User: How can a nanobody cover a site rich in aromatic and aliphatic side chains while also satisfying its polar groups? The target is tRNA (cytosine34-2-O-)-methyltransferase from Bastillevirus, possibly a single domain.

Target: MAGRDEIKNLTWQEAKEYMRRGKIVRHDSWSGYQNLWIMTGSEIAKQFSWGFGEMVGEPYIQDTYVYQDKKNRIHFGKKPPKSLRKDNDWIVCGTWTDKR

Starting binder: QVQLVESGGGLVQAGGSLRLSCAASGRISDDWIMGWFRQAPGKERESVAAIFLALGITHYADSVKGRFTISRDNSKNTVYLQMNSLKPEDTAVYYCAARRLFGGPPKGEFPYWGQGTQVTVSS

Modelled complex:
């Protein structure tokens, strides 16, 4: 067994659990910049409120999927295709704060 | 590079309505924030409203809450400001501005600005 802290061969449900704990995941078929994580609503509110002051009495902001594509573009609110959600080929590849 | 063009300003009586538009001529993706600012003569520029395009999350200045609505055109790179129940105090040049949520200036600066459109509310 490798002496690394590699967490792999996850189902989609297990990958989601790791993402809720602040981890970044990828599917084994992905390459380059392709990563997926969950950004909390409070983190979104913080980033959004820069330039407008603090949000006061703001509505609840849901935790949201964040996908980084092959070209390093950021997408919000999309799940991976169903075909990728039915296997056990998910891998933990970092902590989302480490990407910042 | 992104360029922003405002339109829809004009003269309106108090209690009236106007709809401002901001069209982007570059590529705006869902990870962008677009907002409206205004500046009255002799006053500092102030924030009015903002929208995070990916999630439709909005923010409003207290002075305009309940009267103004920011929205986007899903099929175009256009953001709107619907201004209802206008007051003389809303008289200003209105500016559209844009920034990315990630990878932009860390202090919430808006690097892209339109040239402004005048809104004048008469009593």
């Amino acid at each position: 067994m490798a002496g690394r802290d590699e967490i792999k061969n996850l189902t989609w449900q297990e990958a989601k659990e790791y993402m809720r704990r602040g981890k970044i995941v990828r599917h084994d078929s992905w390459s380059g910049y392709q990563n997926l994580w969950i950004m909390t609503g409070s983190e979104i509110a913080k980033q959004f409120s820069w330039g407008f002051g603090e949000m006061v009495g703001e509505p609840y902001i849901q935790d949201t999927y964040v996908y980084q594509d092959k070209k390093n573009r950021i997408h919000f609110g999309k799940k991976p295709p169903k075909s990728l959600r039915k296997d056990n080929d998910w891998i933990v590849c970092g902590t989302w704060t480490d990407k910042r | 590079q992104v360029q922003l063009v405002e339109s829809g300003g004009g003269l309106v009586q108090a209690g009236g309505s106007l709809r401002l538009s901001c069209a982007a001529s570059g590529r705006i993706s869902d990870d962008w924030i677009m907002g409206w600012f205004r500046q009255a003569p002799g006053k500092e520029r102030e924030s009015v409203a903002a929208i995070f395009l990916a999630l439709g999350i909005t923010h409003y200045a207290d002075s305009v809450k309940g009267r103004f609505t920011i929205s986007r055109d899903n099929s175009k790179n256009t953001v709107y400001l619907q201004m209802n129940s206008l007051k003389p105090e809303d008289t200003a040049v209105y500016y559209c501005a844009a920034r990315r949520l990630f990878g932009g200036p860390p202090k919430g600066e808006f690097p892209y600005w339109g040239q402004g459109t005048q809104v004048t509310v008469s009593s």

Model: It must bury oily surface without crowding it or stranding hydrogen-bond partners. All structures and binding outcomes here are computational estimates, not measurements. Numbering is sequential along each chain, with no antibody scheme, and each trial is compared with the baseline, the best design so far.

User: What comes of T to E at position 58 with L to W at position 101?

Model: Predicted affinity falls sharply. Binder T58 grazes target F48, and L101 in CDR3 rests against target Q47 and F76. The variant cannot be placed reliably, and neither edit can be blamed alone.

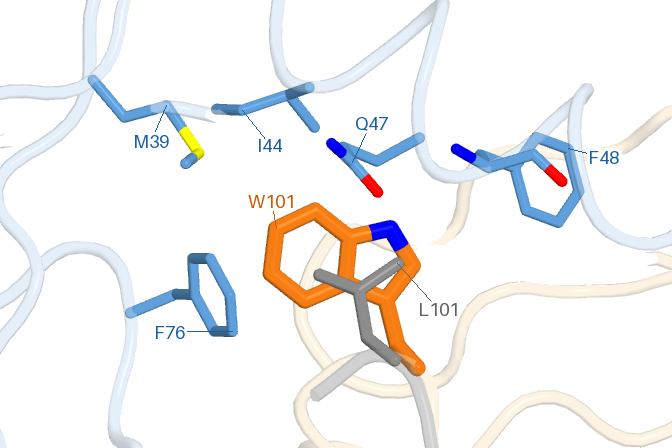
L to W at position 101 near target Q47, F48 and F76, with the old side chain gray, the new orange and target residues blue. In every panel, a dashed line is a polar contact in that particular model; the text counts only contacts that most of the models share.

User: And F to L at position 52 with F to Y at position 110?

Model: Predicted binding is about the same, so the baseline stays. Binder L52 keeps target F48 but gives up I44 and F76, while Y110 still meets target F52. Binder F102 gains target W37, which may offset the losses.

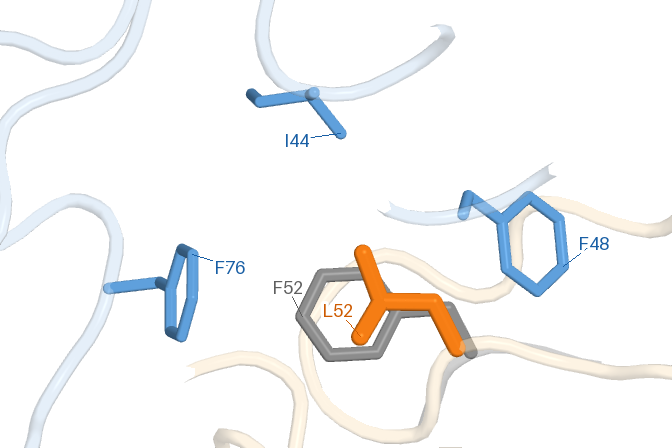
F to L at position 52, beside target I44, F48 and F76.

User: What about G to P at position 35?

Model: It is expected to hurt. Proline presses against target F52, which glycine only brushes, but binder F37 loses its contact there. The rigid ring may displace a better partner or strain the backbone.

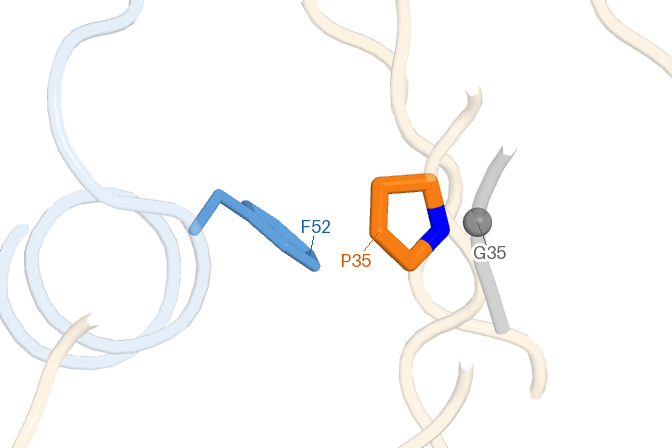
G to P at position 35, beside target F52.

User: How does D to F at position 31 fare?

Model: It is computed to be very unfavorable. Binder D31 in CDR1 lightly touches target I74 and F76. A phenyl ring might seem to suit those oily neighbors, but the variant has no dependable pose to explain the result.

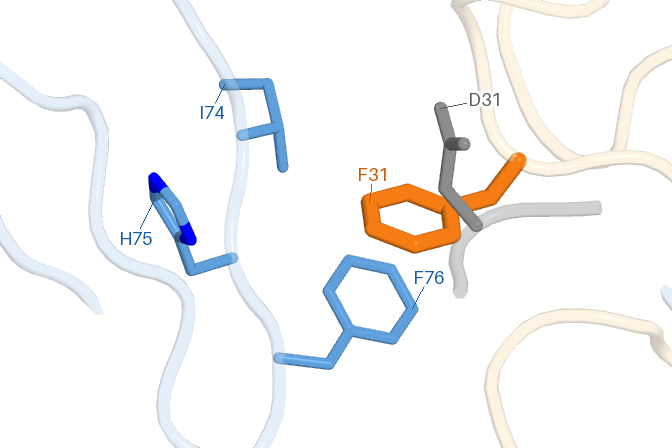
D to F at position 31, near target I74, H75 and F76.

User: And I to T at position 28?

Model: Predicted affinity rises, and this becomes the baseline. Binder I28 has no lasting contact, and T28 only grazes target R73. However, binder S29 and D30 gain hydrogen bonds to the target's I74 backbone, and D30 meets target H75. The smaller, polar residue may let CDR1 settle along that strand.

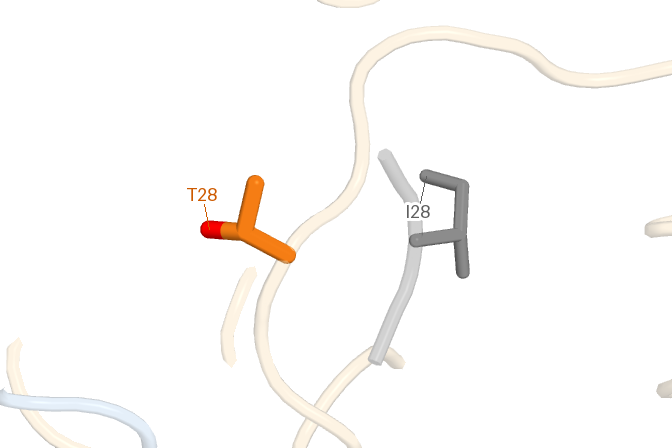
I to T at position 28, with the old binder laid onto the new pose and no target residue close enough to draw.

User: What does S to D at position 29 do?

Model: The variant is predicted to bind more tightly and is carried forward. Binder D29 retains the hydrogen bond to the target's I74 backbone but loses serine's packing there, and D30 loses contacts with target I74, H75 and F76. These losses do not explain the gain, though attraction to nearby target R73 might.

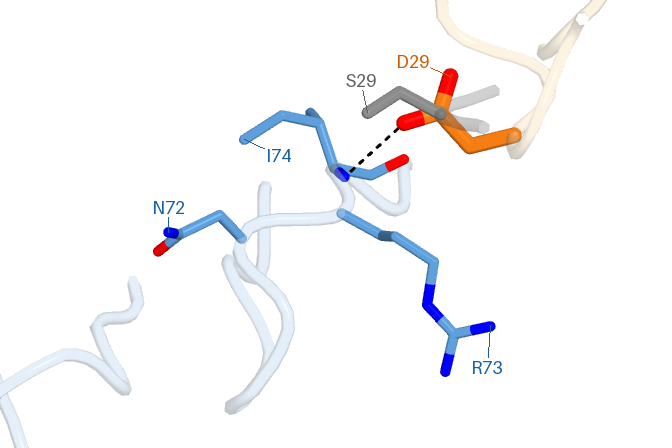
S to D at position 29, beside target N72, R73 and I74.

User: What about D to Y at position 31?

Model: Predicted affinity drops steeply. Binder D31 now sits against target I74 and F76, whereas the tyrosine variant has no trustworthy placement. Adding a hydroxyl to the ring apparently cannot replace a small carboxylate.

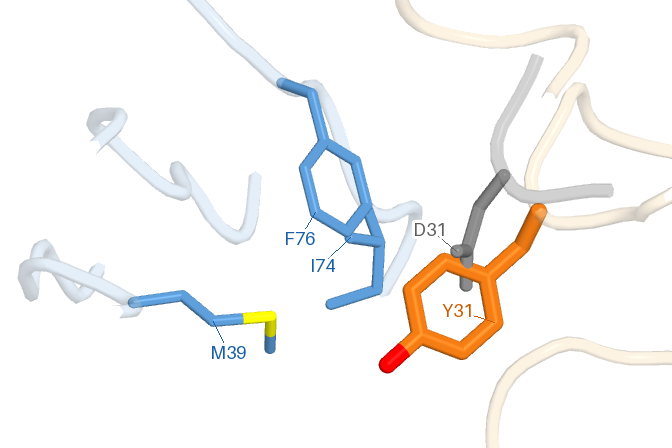
D to Y at position 31, near target M39, I74 and F76.

User: And I to V at position 33 with G to A at position 104?

Model: The pair is expected to help, and both edits join the baseline. Binder V33 keeps target F48 and adds F52, while A104 reaches target W50, where glycine has no stable contact. Binder D29 meets target R73, and binder Y60 and R99 gain hydrogen bonds to the backbones of target V56 and F48, respectively. This suggests closer seating overall, though neither edit can be credited alone.

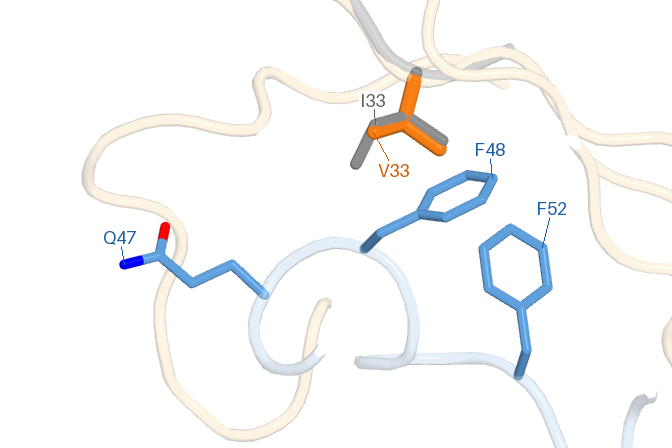
I to V at position 33, beside target Q47, F48 and F52.

User: How about L to F at position 101?

Model: This variant is predicted to bind more weakly. Binder L101 now nestles among target M39, Q47, F48 and F76. Phenylalanine keeps these, adding target I44 and a backbone hydrogen bond to Q47, but binder D29 loses target R73 and I74. The larger ring may shift CDR1 away.

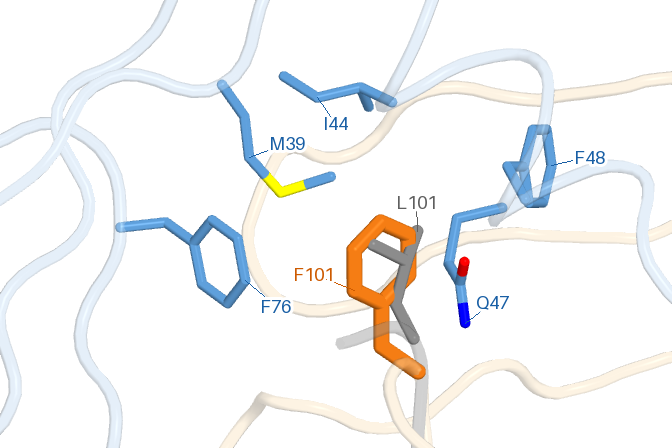
L to F at position 101, among target M39, I44, Q47, F48 and F76.

User: And A to L at position 50?

Model: It is computed to be strongly unfavorable. Binder A50 in CDR2 lies against target F48 and F52. Leucine adds target G51, but binder V33 and F37 lose target F52, and H59 trades target M55 for V56. Extra bulk probably disturbs a snug cluster.

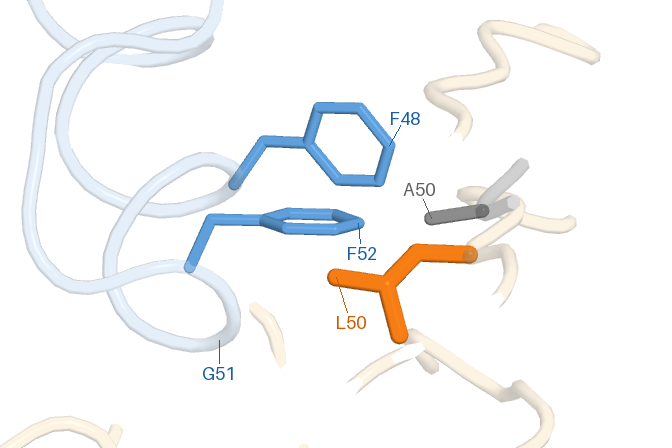
A to L at position 50, beside target F48, G51 and F52.

User: What follows from R to S at position 100?

Model: Predicted affinity falls. Binder R100 only skims target I74, and serine makes no persistent contact. Binder F102 gains target F76, but D29 loses target R73 and I74, so arginine may support CDR1 indirectly.

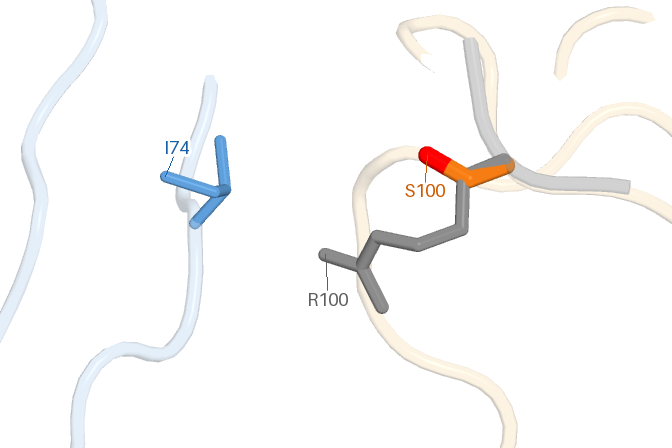
R to S at position 100, near target I74.

User: And P to K at position 105?

Model: Predicted affinity is essentially unchanged, and the edit is not kept. Binder P105 brushes target W50, while lysine hydrogen-bonds to the backbone of target R100. Binder D29 loses packing against target R73 and I74, perhaps cancelling that gain.

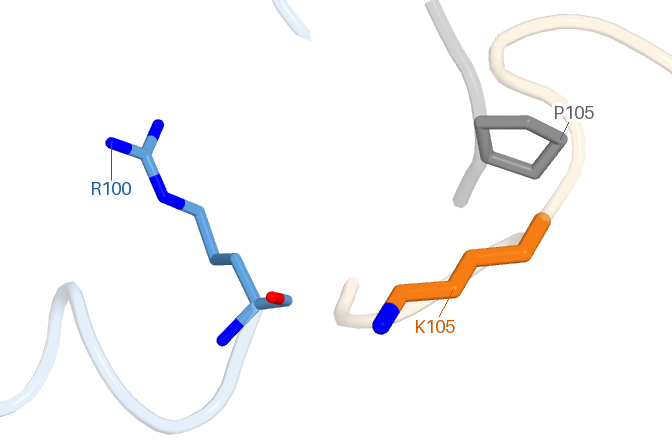
P to K at position 105, beside target R100.

User: What does D to I at position 31 do?

Model: It is expected to hurt badly. Aspartate lies against target I74 and F76, but the isoleucine variant's placement is uncertain. With F, Y and I all unfavorable, aspartate's charge or compactness probably matters.

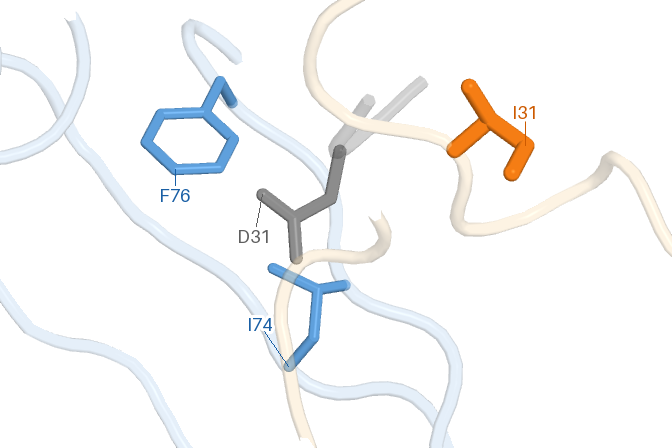
D to I at position 31 near target I74 and F76, with the variant laid onto the earlier design's pose.

User: How about I to L at position 57 with L to F at position 101?

Model: Together they are predicted to weaken binding. Binder L57 keeps target F48 and I61 but loses E58. F101 again adds target I44, while binder D29 loses target I74 and D31 loses target F76. This resembles F101 alone, leaving the effect of L57 unclear.

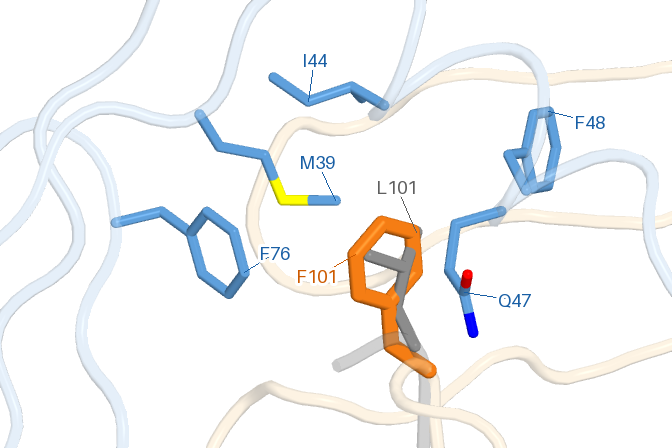
L to F at position 101 in this paired trial, near target I44, Q47, F48 and F76.

User: And A to L at position 50 with L to F at position 101?

Model: The combination is computed to be unfavorable. Binder L50 keeps target F48 and F52, and F101 adds target I44. However, binder D29 loses packing with target I74, V33 loses target F52, and Y60 loses its hydrogen bond to target V56. The contacts do not clearly explain why the drop is milder than with L50 alone.

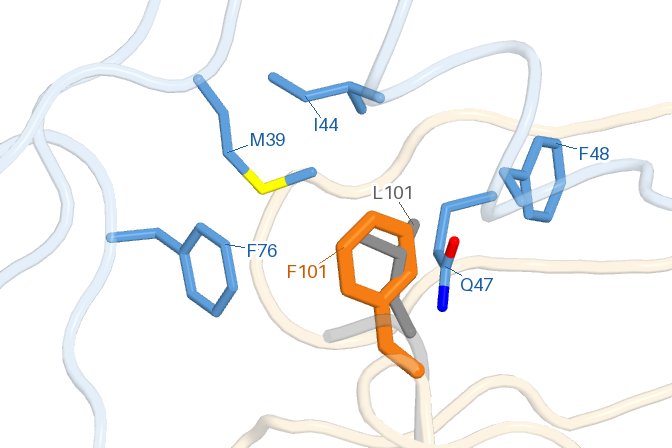
L to F at position 101, surrounded by target M39, I44, Q47, F48 and F76.

User: What about L to S at position 101?

Model: The variant is predicted to bind far more weakly. Leucine contacts target M39, Q47, F48 and F76, whereas serine scarcely reaches Q47, and binder D29 loses target R73 and I74. Serine is probably too small and polar for this oily recess.

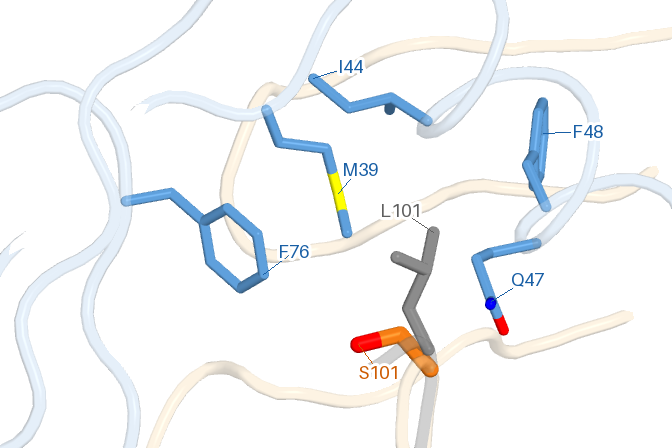
L to S at position 101, near target M39, Q47, F48 and F76.

User: Which design is best overall?

Model: It combines I to T at position 28, S to D at position 29, I to V at position 33 and G to A at position 104. It is predicted to bind far more tightly than the start, with a confidently modelled interface.

Final binder: QVQLVESGGGLVQAGGSLRLSCAASGRTDDDWVMGWFRQAPGKERESVAAIFLALGITHYADSVKGRFTISRDNSKNTVYLQMNSLKPEDTAVYYCAARRLFGAPPKGEFPYWGQGTQVTVSS

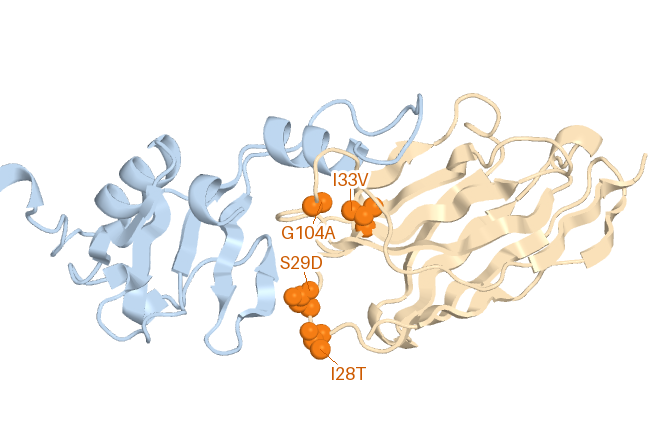
The whole final complex, with the target pale blue, the binder pale orange and side chains that differ from the start as orange spheres.

User: What does this target want from a binder?

Model: The predictions favor closely sized hydrophobic side chains around target F48, F52 and F76: compact binder V33 and A50, aromatic F37, F52 and F110, and aliphatic I57 and L101. Small binder A104 meets target W50, and binder Y60 and R99 hydrogen-bond to the target backbone. Near target R73 and I74, the predictions favor a polar CDR1 with T28, D29 and D31.

They argue against larger hydrophobic residues at binder position 31, proline at 35, leucine at 50, serine at 100, and phenylalanine or serine at 101. Extra local contact is generally not favored when it costs the packing around target F52 or CDR1's hold on target I74.